Recognition of a protein adenylyltransferase by a nanobody

The target was a protein adenylyltransferase, or one domain of it: MHPVIREKIPEIGRIAARHRVKRLGVFGSATGDRFDPASSDIDFVVEFEPMAPVEHARAYFGLAEDLARAFGREVDLVELSAVRNPFFRRSVEETCRDIYAVA

The starting binder was a nanobody of 122 residues: QVQLVESGGGLVQPGGSLRLSCAASGRGASRFRSFYTAWFRQAPGQGLEAVATIEAFTGDAYYADSVKGRFTISRDNSKNTLYLQMNSLRAEDTAVYYCAAADVYGSPRQYWGQGTLVTVSS

Structure prediction before any mutation:
């Protein structure tokens, strides 16, 4: 996991808790040696606690905005349950590293 | 890259109606049917409130309690446009309204419009 992400884990934890996140992980280039801190997007995968649909919309878009602000760049935020492309799902599952989880 | 542009805001009397539009354009907008979409609002001095959302694919609509029965969210996939019909408007509905969308099958990027101001006043 790239140091840029590792050093922000405490802040990410506060952000995740604020949005009722059950699990948050990073995947793709952020987990490998090819991450470019100047230009690479950060790909997150999230699972939320159960919530009503309007609360879920607030959590999804709010989490994405707060992560983007924390890293000073746009982020991709994936809910694995919504992924229908099997090659993309497999890529996420193979590279995903958890950075926040509720015990 | 998708761009979202809201329109339809303005000054309206209490009890009146407005229809907000949010048009999606740019590379990727043709996948609009698969977007997770929502309307948000921010009143002066207040935080951002989720108003209504449409689930991707199912098209099921959901509303905050504060607007239920008065507002209707809808979309037209042939025009890549999200709508918010606002009826029986009240002074507390005064806010900047934003549309938000995420293409959950392409590059899962989140997009926001610039906002449109709705003022409900006598």
């Amino acid at each position: 996991m790239h140091p840029v992400i590792r050093e922000k884990i405490p802040e990410i934890g506060r952000i995740a808790a604020r949005h009722r996140v059950k699990r948050l992980g990073v995947f793709g280039s952020a987990t490998g040696d090819r991450f470019d801190p100047a230009s690479s997007d950060i790909d997150f995968v999230v699972e939320f606690e159960p919530m009503a649909p309007v609360e879920h919309a607030r959590a999804y878009f709010g989490l994405a905005e707060d992560l983007a602000r924390a890293f000073g760049r746009e982020v991709d935020l994936v809910e694995l349950s919504a992924v229908r492309n099997p090659f993309f799902r497999r890529s996420v599952e193979e590279t995903c590293r958890d950075i926040y989880a509720v015990a | 890259q998708v761009q979202l542009v809201e329109s339809g805001g303005g000054l309206v009397q209490p009890g009146g109606s407005l229809r907000l539009s949010c048009a999606a354009s740019g590379r990727g907008a043709s996948r609009f049917r698969s977007f997770y979409t929502a309307w948000f609002r921010q009143a002066p001095g207040q935080g951002l409130e989720a108003v209504a959302t449409i689930e991707a694919f199912t098209g099921d609509a959901y509303y905050a309690d504060s607007v239920k029965g008065r507002f209707t969210i809808s979309r037209d996939n042939s025009k890549n446009t999200l709508y918010l019909q606002m009826n029986s408007l009240r002074a507390e509905d005064t806010a900047v309204y934003y549309c938000a969308a995420a293409d959950v099958y392409g590059s899962p990027r989140q997009y926001w419009g610039q906002g449109t101001l709705v003022t409900v006043s006598s």

The site centred on a target helix bearing Pro53, His56, Tyr60 and Phe61. The binder's Tyr36, Phe40, Ala100, Ala102, Gln110 and Trp112 gathered around target Phe61. Its third complementarity-determining region (CDR3) also ran beside the strand containing target Asp76 and Leu77, while Phe57 in CDR2 met target Arg84 in a loop. Residues are numbered sequentially along each chain, without an antibody numbering scheme. All structures and binding effects were computed predictions, and none was measured.

Each mutant was compared with the baseline, the best design up to that point, and its substitutions were kept only if it ranked higher.

A102M left the nanobody a much weaker predicted binder. Its CDR3 residue Ala102 had rested against target Tyr60 and Phe61, but the methionine mutant could not be placed reliably. A long, flexible chain may have fitted poorly against these rings.

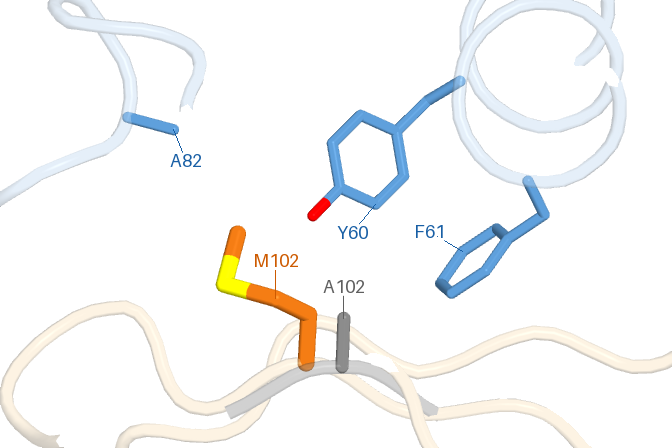
A102M beside target Tyr60, Phe61 and Ala82, with the old side chain gray, the new one orange and target residues blue. Here and below, any dashes link polar atoms that lie close in one sampled model; the text goes by what most predictions agree on, which may be fewer bonds.

Given Y62E + A100G, the binder was expected to bind far worse. Its Tyr62, in CDR2, had lain against target Pro53 and its Ala100 against target Phe61, and no dependable complex emerged without them. Both substitutions removed nonpolar surface, so either could have been responsible.

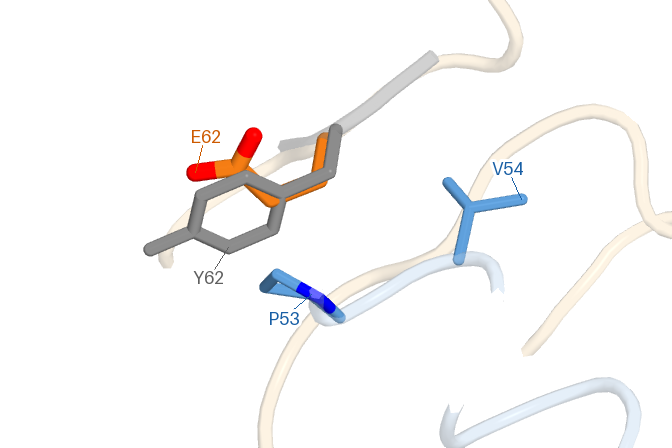
Y62E beside target Pro53 and Val54.

In the Y62F + Q110M mutant, the modelled hold on the target was weaker. Phenylalanine still met target Pro53, and methionine still met target Tyr60, Phe61 and Ala64. The binder had lost the Tyr62 hydroxyl and the hydrogen bond from Gln110 to target Tyr60, but this pair could not separate their effects.

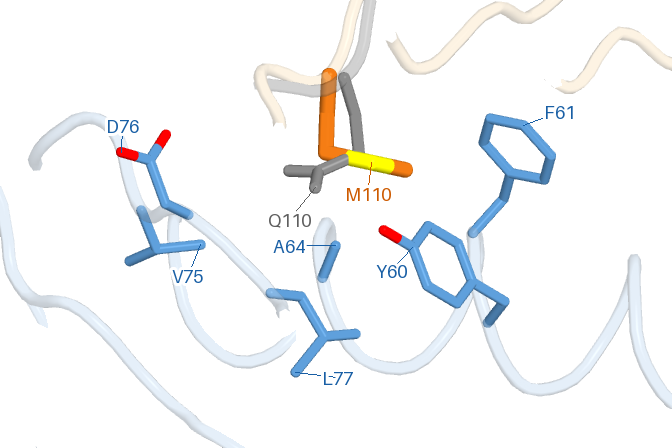
Q110M beside target Tyr60, Phe61 and Ala64.

Once A100Y was in place, the binder was predicted to bind much more loosely. Its small alanine had sat against target Phe61, and the mutant had no convincing binding geometry. There was probably too little room for another ring among the side chains surrounding that phenylalanine.

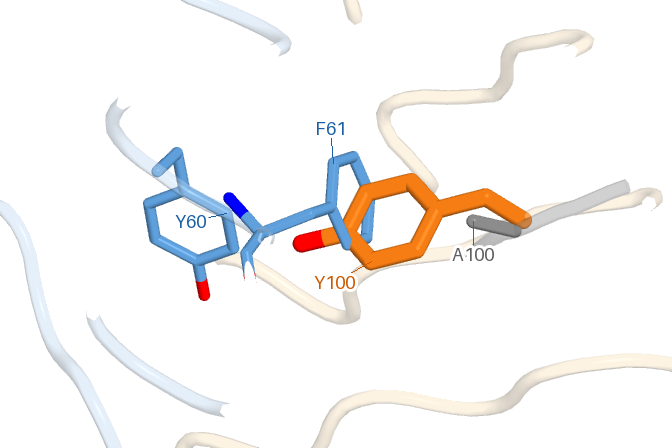
A100Y laid onto the baseline pose, beside target Tyr60 and Phe61.

For Y62L + Q110H, the prediction flagged a large loss of affinity. Binder Tyr62 had covered target Pro53, and binder Gln110 had hydrogen-bonded to target Tyr60. The mutant's position was too uncertain to show what either replacement did.

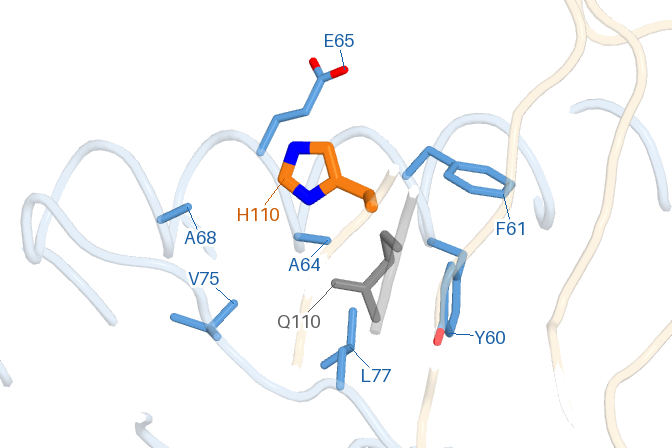
Q110H beside target Tyr60, Phe61, Ala64 and Glu65.

Y62L alone left the nanobody a far weaker binder in the model. Again no reliable complex formed, so leucine was enough to account for the preceding loss. Aromatic faces stack well on proline rings, and a branched aliphatic chain was probably a poor substitute against target Pro53.

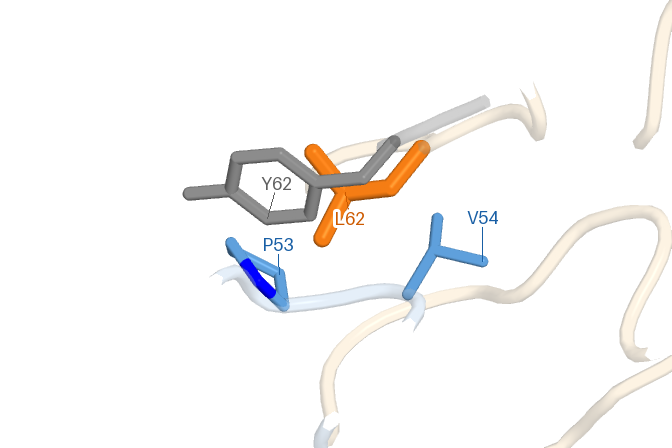
Y62L beside target Pro53 and Val54.

Given Q110I, the binder was expected to bind about as before, and the baseline stood. Isoleucine kept the contacts with target Tyr60, Phe61 and Ala64 while giving up the hydrogen bond to Tyr60. That bond therefore appeared dispensable if the packing was preserved.

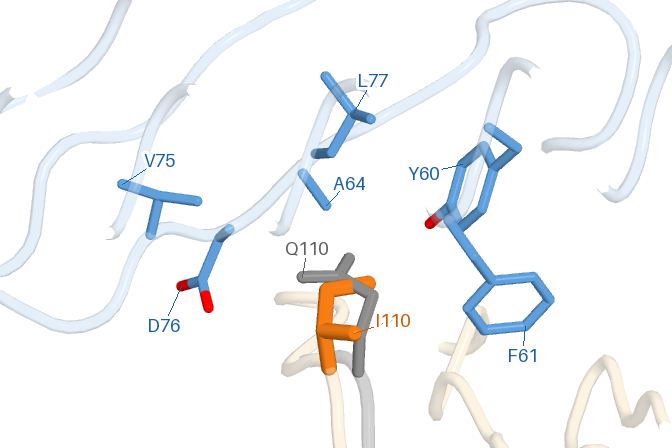
Q110I beside target Tyr60, Phe61 and Ala64.

In the R109Q mutant, the computed hold was weaker. Arg109 in CDR3 had formed salt bridges with target Asp41, Glu74 and Asp76, whereas glutamine only grazed the latter two. A shorter, neutral side chain was presumably a poorer partner for this acidic cluster.

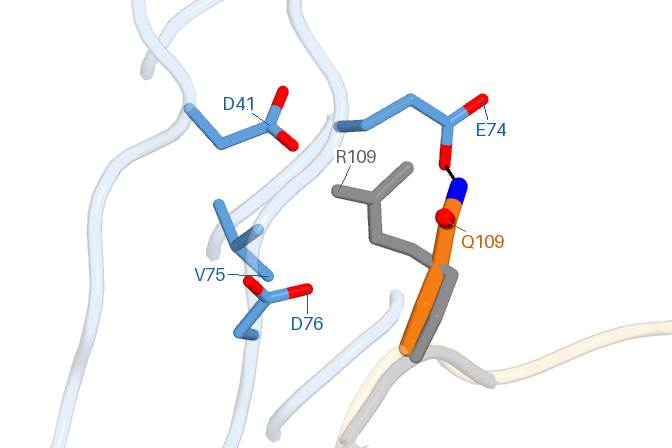
R109Q beside target Asp41, Glu74 and Asp76.

With Y62I in place, predicted binding became far looser. The tyrosine's contact with target Pro53 gave way to an arrangement that could not be trusted. Isoleucine thus behaved like leucine, suggesting that hydrophobicity alone could not replace the flat ring.

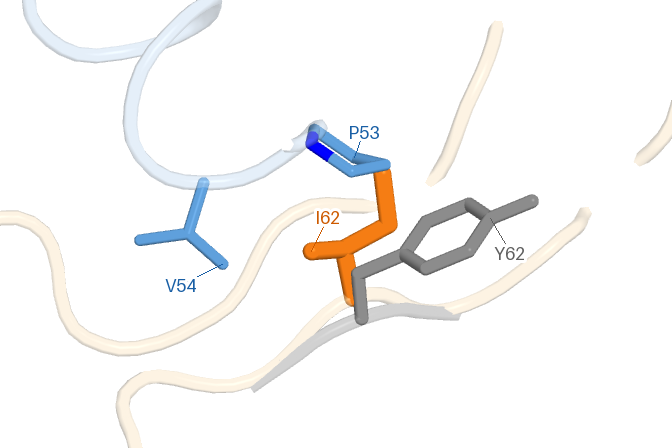
Y62I laid onto the baseline pose, beside target Pro53 and Val54.

For P108G, the calculation signalled a large gain in affinity. Glycine gave up the proline's contact with target Val78, kept the main-chain hydrogen bond with target Leu77, and added one from its backbone to target Tyr60. Binder Gln110 exchanged its bond to Tyr60 for one to the backbone of target Val75, binder Trp112 bonded to target Glu65, and binder Val104 settled against Tyr60. Glycine has an amide hydrogen and a flexibility that proline lacks, which may have let CDR3 seat more closely. This mutant became the baseline.

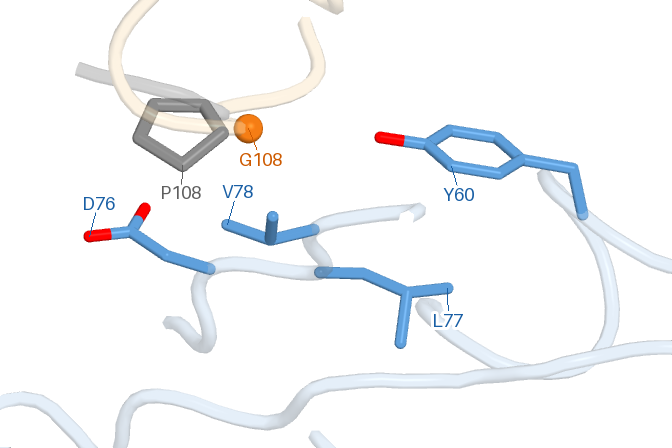
P108G beside target Tyr60, Leu77 and Val78.

Y105D made the nanobody a stronger predicted binder and was carried forward. The CDR3 tyrosine had leaned on target Ala82 and Arg84. Aspartate stayed against Arg84 and formed hydrogen bonds to the target backbone at Arg84 and Asn85. A carboxylate probably suited this loop's amide groups and positive charge, especially as binder Arg33 now lay close to the like-charged Arg84. Binder Val104 also shifted from target Tyr60 to Ala82.

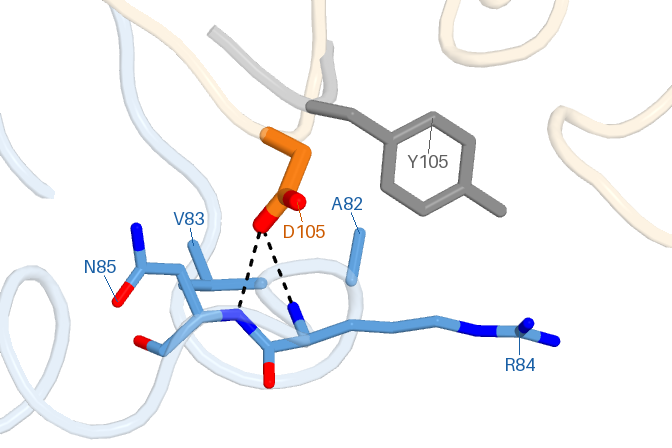
Y105D beside target Ala82, Arg84 and Asn85.

Given Y36L + A102G, the binder was expected to bind much as it had, and the pair was set aside. In CDR1, leucine retained contact with target His56, Tyr60 and Phe61 but lost the tyrosine's hydrogen bonds to His56 and the Ala57 backbone. Glycine scarcely reached the two target rings that alanine had touched, and binder Asp105 traded target Arg84 for Ala82. Binder Val104 may have compensated by regaining target Tyr60 and forming a main-chain bond with target Glu79.

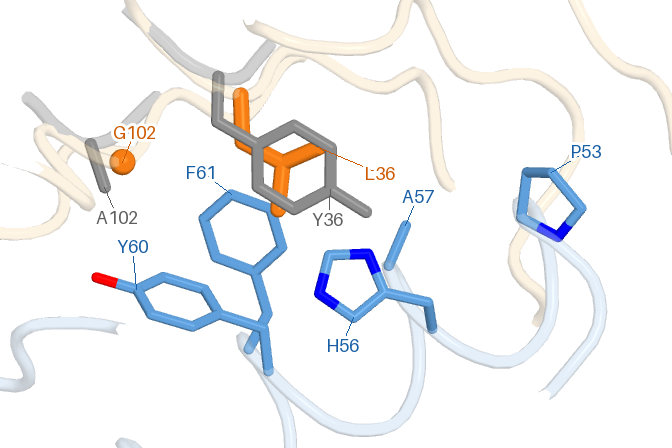
Y36L + A102G beside target His56, Ala57, Tyr60 and Phe61.

In the E55M + S107N mutant, the modelled hold was essentially unchanged, and neither substitution was kept. Binder Glu55 had only brushed target Pro53, and methionine found no lasting partner. Asparagine rested on target Asp76, in a strand that binder Ser107 had merely skimmed. Both positions seemed peripheral.

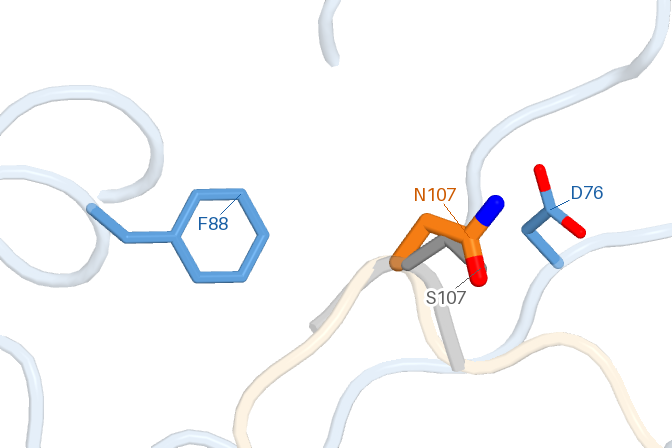
S107N beside target Asp76 and Phe88.

Once A102Y + G106Y was introduced, the binder was predicted to bind more tightly, and this mutant became the baseline. Binder Tyr102 kept the alanine's contact with target Tyr60, lost that with Phe61, and hydrogen-bonded to target Glu79. Binder Tyr106, like the glycine before it, hardly met target Phe88. Nearby, binder Gln110 gained contact with Tyr60 as binder Tyr36 lost it. The new hydrogen bond was a plausible source of the gain, but neither substitution was tested alone.

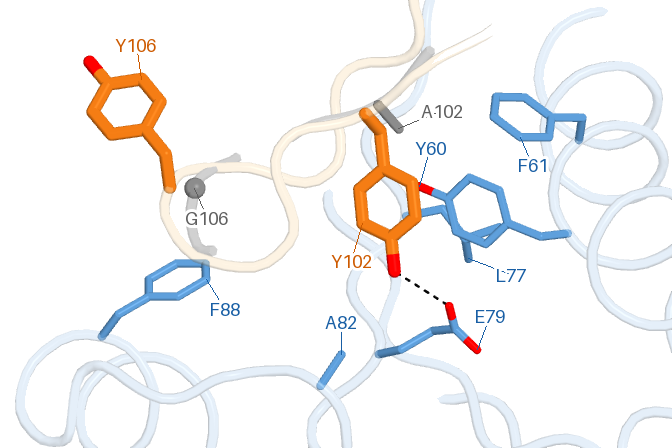
A102Y + G106Y beside target Tyr60, Phe61, Glu79 and Phe88.

For T53S + Y102M, the prediction pointed to a large loss of affinity. In CDR2, serine made only glancing contact with target Pro53, where threonine had packed. Methionine lay against target Tyr60 and Phe61 without bonding to Glu79, and the bonds from binder Gly108 to target Tyr60 and from binder Gln110 to target Val75 disappeared. The result echoed A102M, although the serine may have contributed.

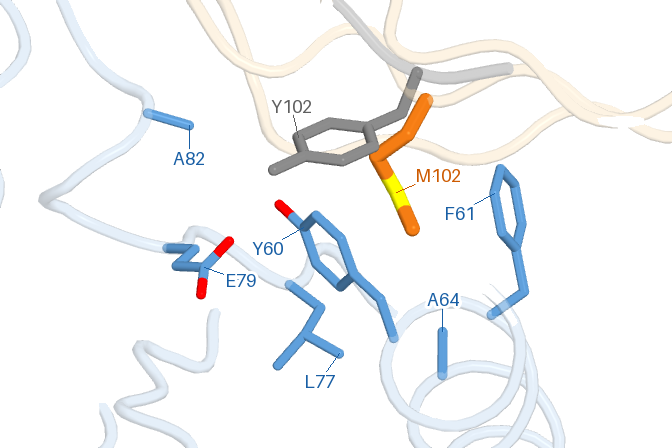
Y102M beside target Tyr60, Phe61 and Glu79.

T53M left the nanobody an about equally good predicted binder, so threonine stayed. Methionine extended the contact from target Pro53 to Val54 and Ala57, but this wider coverage of the helix brought no evident benefit.

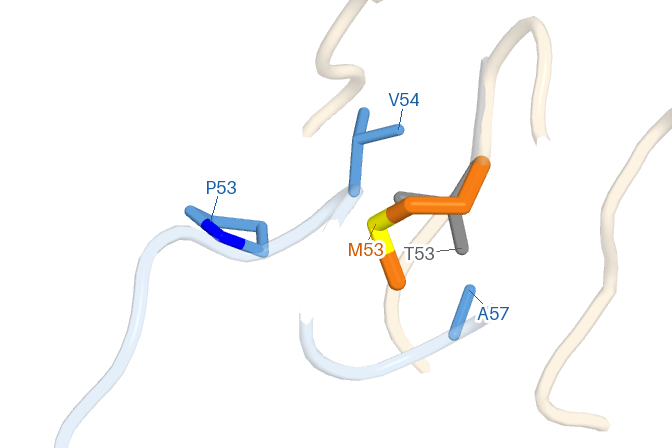
T53M beside target Pro53, Val54 and Ala57.

Given F57W, the binder was expected to bind much the same, and the baseline was retained. Tryptophan lay against target Arg84 as phenylalanine had, and added a hydrogen bond to the backbone of target Ala82. Either ring apparently served as a partner for the arginine.

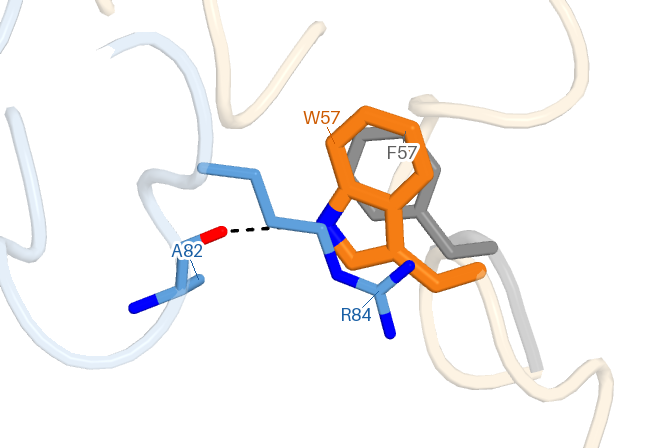
F57W beside target Ala82 and Arg84.

The best design carried A102Y + Y105D + G106Y + P108G. It ranked far above the start and had a confidently predicted interface. Its sequence was: QVQLVESGGGLVQPGGSLRLSCAASGRGASRFRSFYTAWFRQAPGQGLEAVATIEAFTGDAYYADSVKGRFTISRDNSKNTLYLQMNSLRAEDTAVYYCAAYDVDYSGRQYWGQGTLVTVSS

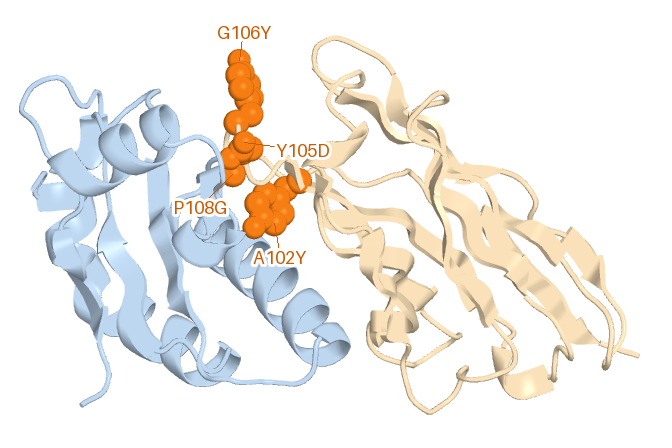
The final complex, with the target pale blue, the binder pale orange and side chains that differ from the start shown as orange spheres.

On the target helix, the predictions favored tyrosine at binder position 62 against target Pro53, and a small alanine at 100 among the binder's Tyr36, Phe40 and Trp112 around target Phe61. Along the strand, they favored glycine at binder position 108 for backbone hydrogen bonding, arginine at 109 for the acidic cluster, and a side chain at 110 that maintained packing, whether glutamine or, in the starting background, isoleucine. Aspartate at 105 suited the target's Arg84 loop, and tyrosine at 102, tested together with tyrosine at 106, reached target Glu79.

The predictions disfavored aliphatic replacements at binder position 62, a bulky ring at 100, methionine at 102, proline at 108 and loss of the charge at 109. Extra contacts from positions 53, 57 and 107 made little computed difference.